User: Which surface of dihydrofolate reductase, from an unclassified Candidatus Peregrinibacteria bacterium, does this antibody Fv cover?

Target: MTEKNVYLIVAVDENNGIGKEGKMPWHFKKEMEFFRDTTSETMEFDTKNMVIMGRTTWESIDPKFRPLQDRENVVLTHNPDYNAEGAAVCYSLGEALRKADLDEKIGDIFIIGGAQIYELALPISNGLYLTKIHNSYDCDTVFPDFSEYYTNPPENLGTKEENGTEFSFHFYSRERETF

Starting heavy and light chains: VH: EVQLVQSGAEVKKPGASVKVSCKASGYLSSFLLLYWVRQAPGQGLEWIGEIDILDGYTNFNEKFKSRATLTVDTSTSTAYLELSSLRSEDTAVYYCARLFNETYWGQGTLVTVSS VL: DIQMTQSPSSLSASVGDRVTITCKASQNIKKYLAWFQQKPGKAPKGLIRSASRLESGVPSRFSGSGSGTDFTLTISSLQPEDFATYYCQQLKSSPLTFGQGTKVEIK

A model of the two together, with the target as the first chain:
């Protein structure tokens, strides 16, 4: 909020799709590397960023890769019995943000999905990292409309290609409001 | 400057309900964990529960869970605590508070429960 | 539930004294601890967040330290306006419990 930024990070297909049947329908090593590098980068020694996600997103991560390394993992769920080994469980976005506010070892916060969590975070976010996958994957879940919150043109962070598919990286920013 | 302004004192009979309001001013109304605390005469602070303004999720001290309701009216930037089935031991000053970045407390609302 | 135990329950001290109040958690709460000051008839006021971070406008004579289970609030040179009751609160997990309070009286 004041000194810690809240970012959304997402990859979408040509139809603004983000998932199908609870999973991301594409796998691009270079896109995954961008995700890891962006969410792991800190400006201060001995800090790590927080990643906040819903239960479905947590469960979609291959168990051998969760928790996501070098980041504080937080899973949001209303299920009091939920166990997310290696991650903190919070019952609301506000609770997760309070934990980040109270912990000087936490840098920035990244919202990594799914659609409901993105929608809750948009009004309070400082930036959006959006990867456009130049193909269609028949997704059943789409990224929320963000045009109300991000009205400036994005910064183009580059383009990559993998297995015949092109994808471009964009960063939208907005002036932080005090909450 | 952020302010939390609470409704006035209440006198209630055992078995009744009370609804205390907490109105936020300033720019902090977009999202917030608001929590409620009470203090019986001569006693310490007791946490009742909290509400996440973004999605309305509530979390309670088990002691109050069956009798307490927390709500928010975002159009008026006002949060509410309702406590039902009042007993004499519910006599206390009730506070709302916001604990994010800086700490803000309402001025308190005395609720007196007597026959 | 996480229990928070403060000591002492009360103390008397003279203006200029160094005052130390302790707070012990029944479980590891890292640095998820806040300190509050409450004067008679007033709402509590935030002093310290994250165990050691002074809130805006709080005099530098106040300091906090500790992590895990053992925490300390220190007033380096007690002033007449520091007559109050002090509470710690854990912010690690619900219910967000308070210590029972420490009343500081000026001799």
């Amino acid at each position: 909020m004041t000194e810690k930024n809240v970012y959304l990070i997402v990859a979408v297909d040509e139809n603004n799709g983000i998932g199908k049947e609870g999973k991301m329908p594409w796998h691009f090593k270079k896109e995954m590397e961008f995700f890891r590098d962006t969410t792991s980068e800190t400006m201060e020694f001995d800090t790590k960023n927080m990643v906040i996600m819903g239960r479905t997103t947590w469960e979609s991560i291959d168990p051998k890769f969760r928790p996501l390394q070098d980041r504080e993992n937080v899973v949001l769920t209303h299920n009091p019995d939920y166990n997310a080994e290696g991650a903190a469980v919070c019952y609301s976005l506000g609770e997760a943000l309070r934990k980040a506010d109270l912990d000087e070892k936490i840098g920035d916060i990244f919202i990594i999905g799914g659609a409901q969590i993105y929608e809750l975070a948009l009004p309070i976010s400082n930036g959006l990292y959006l990867t456009k996958i130049h193909n269609s994957y028949d997704c059943d879940t789409v990224f929320p409309d963000f045009s109300e919150y991000y009205t400036n043109p994005p910064e183009n962070l580059g383009t990559k290609e993998e297995n015949g598919t092109e994808f471009s990286f964009h960063f939208y920013s907005r002036e932080r409001e005090t909450f | 400057e952020v302010q939390l302004v609470q409704s006035g004192a209440e006198v209630k009979k055992p078995g009744a309900s009370v609804k205390v309001s907490c109105k936020a001013s300033g720019y902090l109304s977009s999202f917030l964990l608001l929590y409620w605390v009470r203090q019986a005469p001569g006693q310490g602070l007791e946490w009742i529960g909290e509400i996440d303004i973004l999605d309305g999720y509530t979390n309670f001290n088990e002691k109050f869970k069956s009798r307490a309701t927390l709500t928010v009216d975002t159009s008026t930037s006002t949060a509410y605590l309702e406590l039902s089935s009042l007993r004499s031991e519910d006599t206390a000053v009730y506070y709302c508070a916001r604990l994010f970045n800086e700490t803000y407390w309402g001025q308190g609302t005395l609720v007196t429960v007597s026959s | 539930d996480i229990q928070m135990t403060q000591s002492p329950s009360s103390l008397s001290a003279s203006v200029g004294d160094r005052v130390t109040i302790t707070c012990k958690a029944s479980q590891n709460i890292k640095k998820y601890l806040a300190w509050f000051q409450q004067k008679p008839g007033k709402a509590p006021k935030g002093l310290i967040r994250s165990a050691s971070r002074l809130e805006s406008g709080v005099p530098s004579r106040f300091s906090g330290s500790g992590s895990g289970t053992d925490f300390t609030l220190t007033i380096s040179s007690l002033q007449p306006e520091d007559f109050a009751t002090y509470y710690c609160q854990q912010l690690k997990s619900s219910p967000l419990t308070f210590g029972q309070g420490t009343k500081v009286e000026i001799k």

Advisor: Mainly the helix from Leu93 to Leu102 and its flanking loops. The heavy chain covers Ser92 through Asp101, while the light chain surrounds Leu102 and the nearby acidic residues. Numbering is sequential along each chain. All structures and effects on binding here are computed, not measured.

User: Which way does binding move with light Y32D and L91Y?

Advisor: Downward, by prediction. Light Tyr32 packs on target Leu102 and Asp103 and hydrogen-bonds to the latter; aspartate makes no lasting contact, perhaps repelled by Asp103. Light Tyr91 keeps the leucine's contact with target Leu102. The starting design remains the parent sequence, the best so far, on which each variant is built.

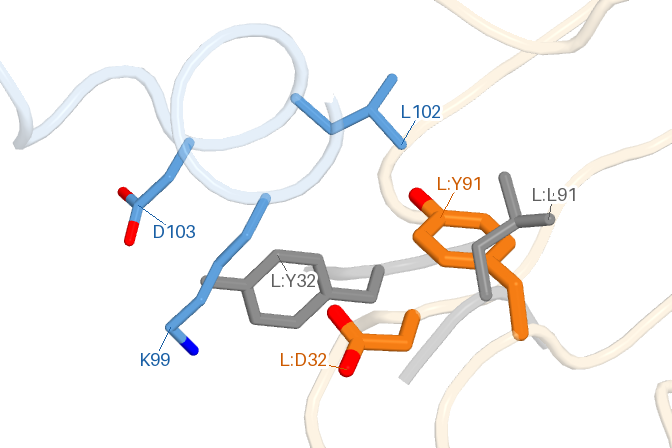
Light Y32D and L91Y near target Lys99, Leu102 and Asp103, with old side chains gray, new ones orange and target residues blue. Dashes in these pictures mark polar contacts in a single prediction; the text counts only contacts that most of the models share.

User: Would heavy Y27D, L28F and L33A disrupt binding?

Advisor: Yes, severely in the prediction, so they are dropped. In CDR-H1, alanine loses Leu33's packing on target Gly94 and Arg98, and heavy Glu50 loses its salt bridge to that arginine. Heavy Asp27 gains one with target Arg176, while position 28 stays out of contact.

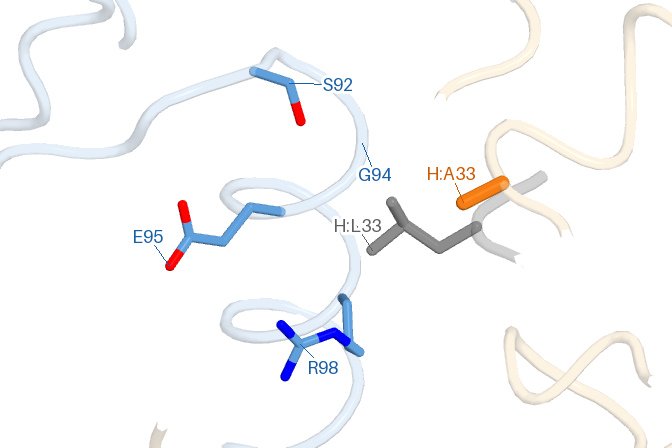
Heavy L33A near target Gly94 and Arg98.

User: If the parent sequence acquires heavy F100Y with light Y32Q and S50W, where does binding go?

Advisor: Most likely far downward, so none is kept. Heavy Tyr100 preserves the phenylalanine's contacts in CDR-H3. Light Gln32 only grazes target Lys99, and light Trp50 spreads over Leu102 to Glu104 but loses serine's hydrogen bond to the Leu102 backbone. The light-chain losses are plausible causes.

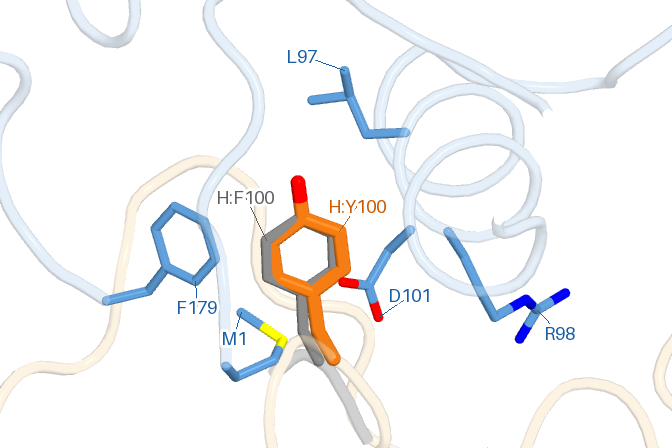
Heavy F100Y near target Leu97, Arg98, Asp101 and Phe179.

User: Your verdict on heavy F31Y, L33T and D52G: tighter, looser or the same?

Advisor: Predicted much looser, and discarded. No reliable complex emerges, so the new contacts are unknown. Heavy Phe31 has no stable contact to lose, but the other edits remove Leu33's packing and Asp52's hydrogen bonds to target Ser92 and the Gly94 backbone.

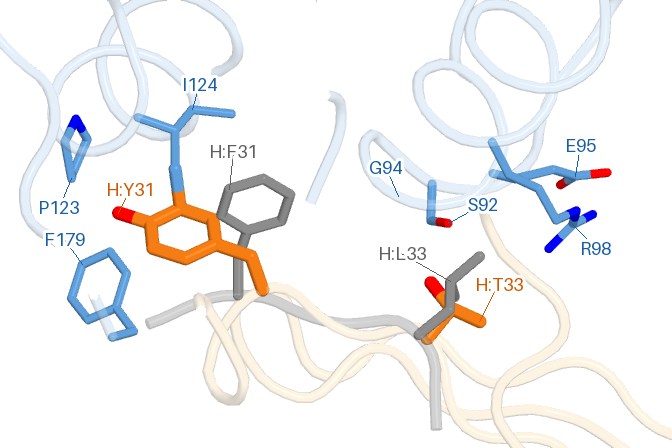
Heavy F31Y and L33T near target Gly94, Arg98 and Phe179.

User: What direction does binding take with heavy D52T and light L96T?

Advisor: Sharply downward in the model, again without a trustworthy pose; the parent sequence stands. Light Leu96 merely brushes target Arg98, so suspicion falls on losing heavy Asp52 in CDR-H2. Its carboxylate suits the exposed backbone at the helix's start, a role threonine may fill poorly.

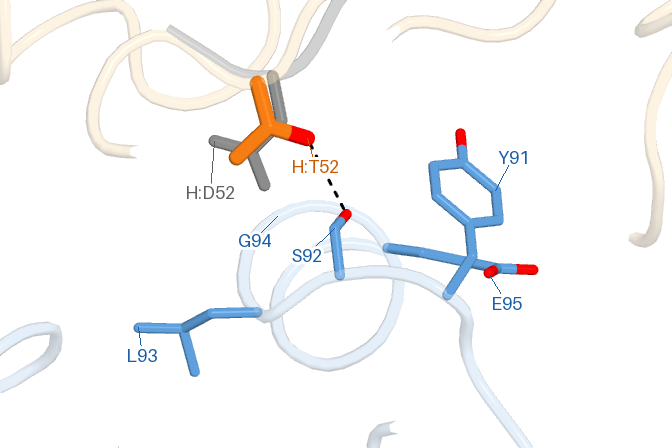
Heavy D52T near target Ser92 and Gly94.

User: Do heavy F31N, L33F and D52S disrupt binding?

Advisor: Yes, the predicted loss is large, and they are set aside. Heavy Phe33 keeps the leucine's contacts and adds target Glu95, while position 31 stays unengaged. Heavy Ser52 hardly reaches target Ser92 and Gly94, losing aspartate's hydrogen bonds. Either that loss or the bulkier ring could be responsible.

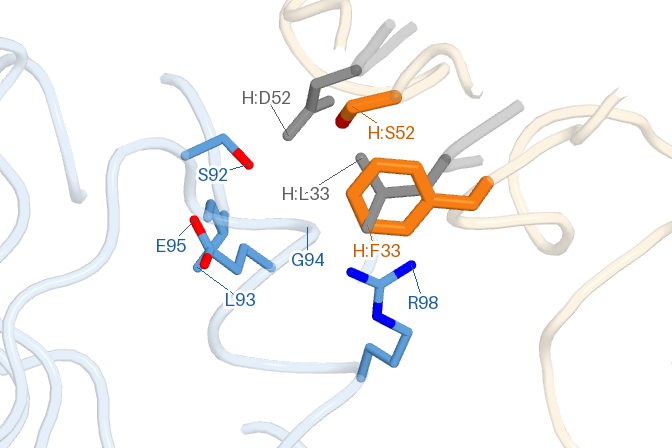
Heavy L33F and D52S near target Ser92, Gly94, Glu95 and Arg98.

User: Suppose the parent sequence takes light Y32M alone. Where does binding move?

Advisor: Probably nowhere, and tyrosine stays. Methionine gives up the hydrogen bond to target Asp103 but packs on Lys99 and Leu102. This suggests that covering Leu102 matters more at this CDR-L1 position than the hydrogen bond does.

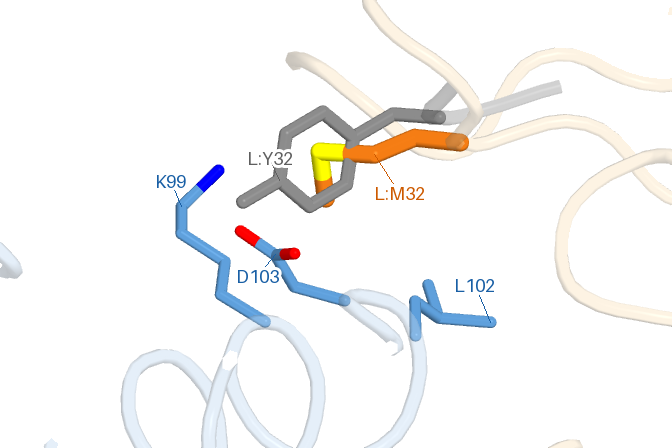
Light Y32M near target Lys99, Leu102 and Asp103.

User: Is heavy L33Y tighter, looser or the same?

Advisor: Much looser, as computed, so leucine stays. Tyrosine still touches target Gly94 but no longer packs on Arg98. This lone edit shows that the position is sensitive, perhaps because a large ring fits badly so close to the helix.

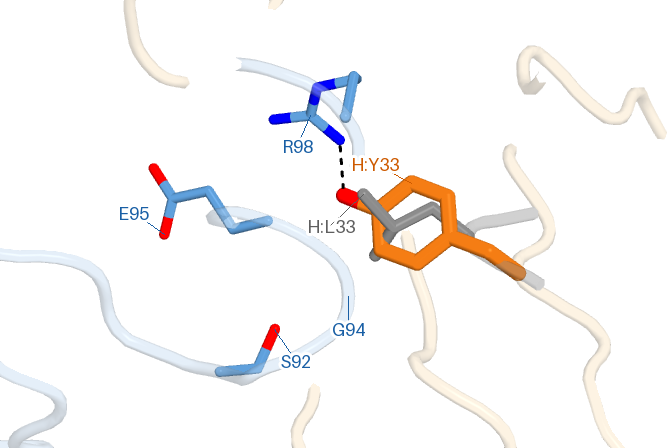
Heavy L33Y near target Gly94 and Arg98.

User: Which direction for heavy S29F and L32V with light K31T?

Advisor: Upward, by prediction, and this becomes the parent sequence. Heavy Val32 packs on target Gly94 and Leu97, where leucine has no stable contact, and heavy Arg98 now meets target Phe179. Heavy position 29 stays off the target, and light Thr31 gives up lysine's salt bridge to target Glu104. The compact valine may seat better, though no edit is isolated.

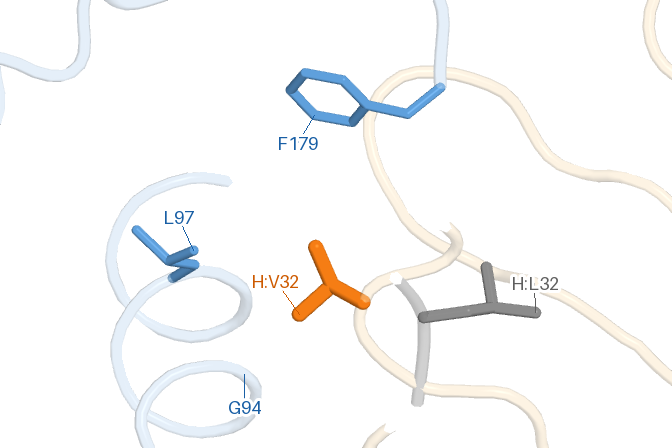
Heavy L32V near target Gly94, Leu97 and Phe179.

User: Would heavy L33G and F100K with light L91H disrupt binding?

Advisor: Yes, a steep loss is predicted, with no dependable pose, so they are dropped. They remove hydrophobic side chains along the helix: heavy Leu33 at target Gly94, heavy Phe100 at Leu97 and Arg98, and light Leu91 at Leu102. Glycine and polar replacements probably cannot supply that packing.

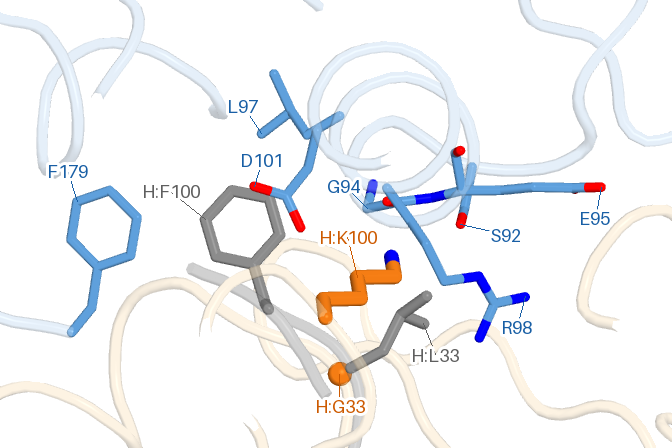
Heavy F100K and L33G, laid onto the parent sequence's pose, near target Gly94, Leu97 and Arg98.

User: If heavy N101S joins light T31K and S94T, where does binding head?

Advisor: It most likely stays flat, and the parent sequence is unchanged. Heavy Ser101 loses asparagine's contacts with target Glu3 but keeps the backbone hydrogen bond to Asp101. Light Lys31 restores the salt bridge to target Glu104, and light Thr94 skims Arg98. Gains and losses may cancel.

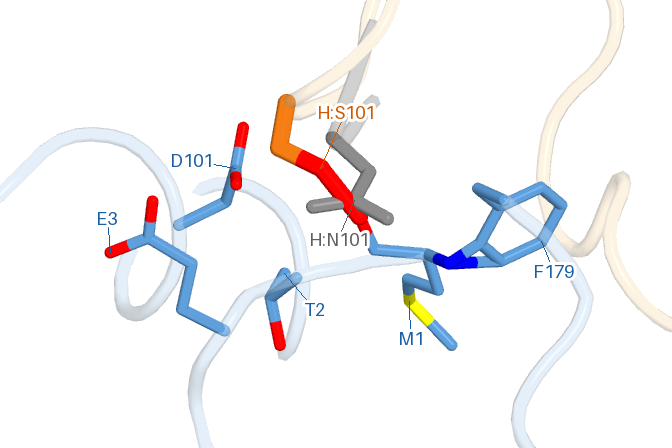
Heavy N101S near target Glu3 and Asp101.

User: And the verdict on heavy V32L with L33Y?

Advisor: Far looser in the prediction, so neither is kept. Heavy Leu32 trades target Gly94 for Ile124 while retaining Leu97. Heavy Tyr33 touches both target Gly94 and Arg98 this time, so a lost arginine contact cannot be the whole explanation for tyrosine's poor showing. Shape may matter more.

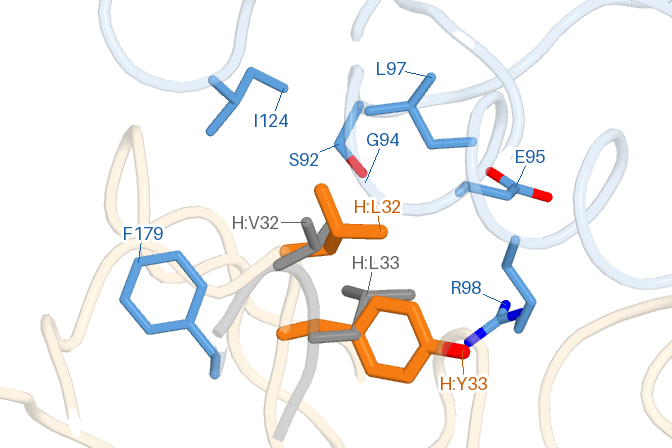
Heavy V32L and L33Y near target Gly94, Leu97, Arg98 and Ile124.

User: Which way do heavy L54Y and light S50T send binding?

Advisor: Steeply downward, as modelled, and both are discarded. Heavy Tyr54 leaves the leucine's partners, target Leu93 and Ile124, for Leu120, and heavy Val32 loses its helix contacts. Light Thr50 hydrogen-bonds to target Glu104 instead of the Leu102 backbone. Both larger side chains may nudge the antibody out of position.

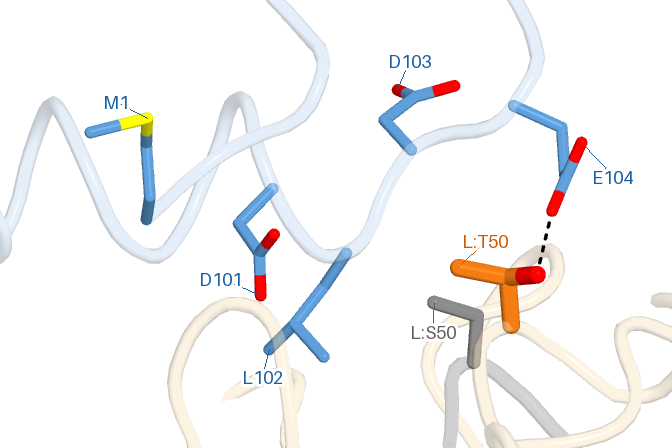
Light S50T near target Leu102 and Glu104.

User: Would heavy D55Y with light Y32R and R53N disrupt binding?

Advisor: Yes, markedly by prediction, so the parent sequence holds. Without a credible pose, only the old contacts are known: heavy Asp55 on target Leu120, light Tyr32 on Lys99, Leu102 and Asp103, and light Arg53's salt bridge to Glu104. Blame cannot be divided among them.

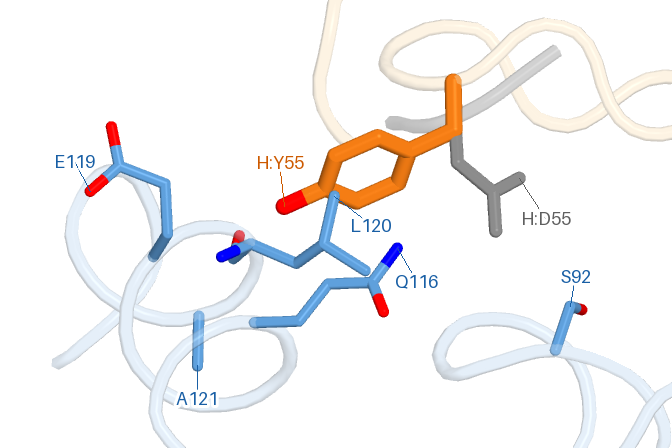
Heavy D55Y, laid onto the parent sequence's pose, near target Glu119 and Leu120.

User: Imagine adding heavy N101S and light R49N. Where does binding move?

Advisor: Most likely upward, and both are carried forward. Heavy Ser101 leaves target Glu3 and adds a side-chain hydrogen bond to Asp101. In the light framework, Asn49 gives up arginine's salt bridge to target Asp101 and packs on Leu102, as heavy Leu99 now does too. Shorter side chains may allow a closer fit, though neither edit is tested alone.

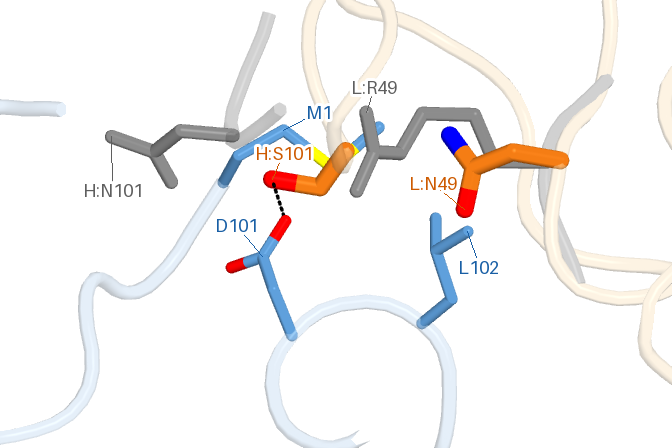
Heavy N101S and light R49N near target Met1, Asp101 and Leu102, with the old binder laid onto the new pose.

User: Heavy E102K: tighter, looser or the same?

Advisor: Predicted tighter, so it joins the parent sequence. This CDR-H3 glutamate only packs on target Met1, whereas lysine forms a salt bridge with Glu3 and packs on Phe179. Heavy Ser30 also gains hydrogen bonds to the backbone near both target termini. The charge reversal probably suits this acidic neighborhood.

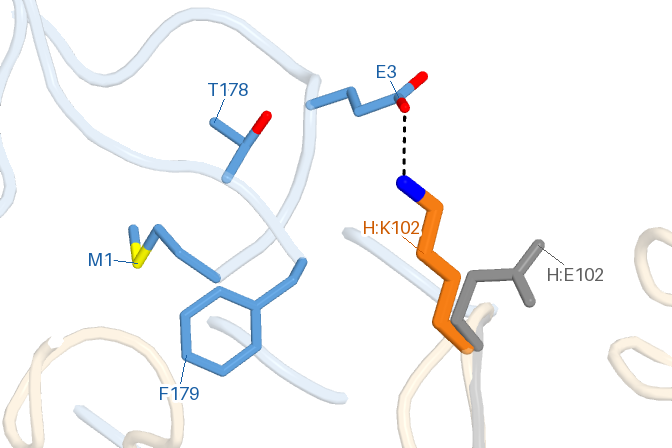
Heavy E102K near target Met1, Glu3 and Phe179.

User: What direction does binding take with heavy L99E and light S52H?

Advisor: Far downward in the prediction, so both are dropped. Heavy Glu99 gains a salt bridge to target Arg98 but abandons leucine's packing on Leu102. Light His52 hydrogen-bonds to target Glu104, which serine scarcely reaches. Heavy Ser30 loses its hold on the termini. The new polar contacts apparently fail to repay these losses.

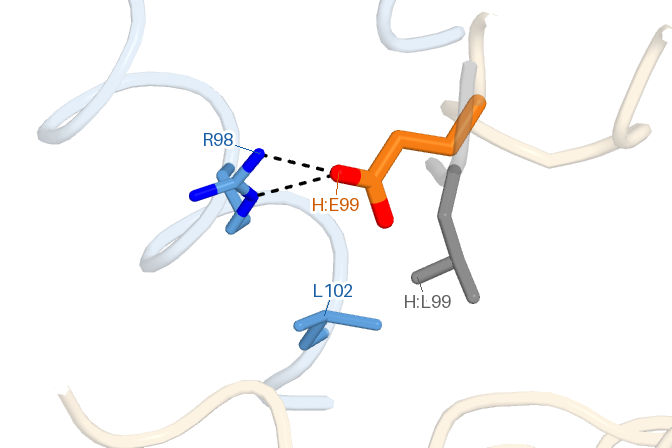
Heavy L99E near target Arg98 and Leu102.

User: Which design is best overall?

Advisor: The one carrying heavy S29F, L32V, N101S and E102K with light K31T and R49N. It is predicted to bind far better than the start, with a confidently modelled interface.

Final sequences: VH: EVQLVQSGAEVKKPGASVKVSCKASGYLFSFVLLYWVRQAPGQGLEWIGEIDILDGYTNFNEKFKSRATLTVDTSTSTAYLELSSLRSEDTAVYYCARLFSKTYWGQGTLVTVSS VL: DIQMTQSPSSLSASVGDRVTITCKASQNIKTYLAWFQQKPGKAPKGLINSASRLESGVPSRFSGSGSGTDFTLTISSLQPEDFATYYCQQLKSSPLTFGQGTKVEIK

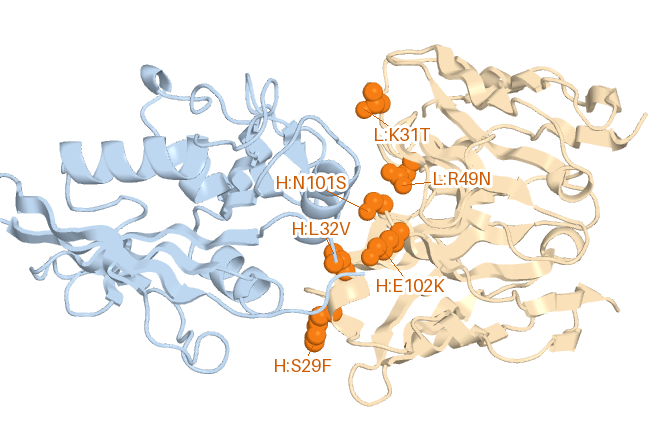
The final complex, with the target pale blue, the binder pale orange and side chains that differ from the start as orange spheres.

User: What does this target want from a binder?

Advisor: The predictions favor close packing along the helix, with polar anchors at its ends. Near its start, keep heavy Asp52 for hydrogen bonds to target Ser92 and Gly94, and modest aliphatic side chains at heavy 32, 33 and 54. Target Arg98 is met by heavy Leu33, the ring of heavy Phe100 and the charge of heavy Glu50.

At the far end, target Leu102 favors hydrophobic cover from heavy Leu99, light Leu91 and tyrosine or methionine at light 32. Small polar residues fit around it: heavy Ser101, light Asn49 and light Ser50. A positive charge at heavy 102 suits target Glu3.

The predictions argue against tyrosine at heavy 33. Less certainly, since those edits come in groups, they also disfavor shrinking that leucine, replacing heavy Asp52, enlarging light Ser50, or trading hydrophobic packing on the helix for charge.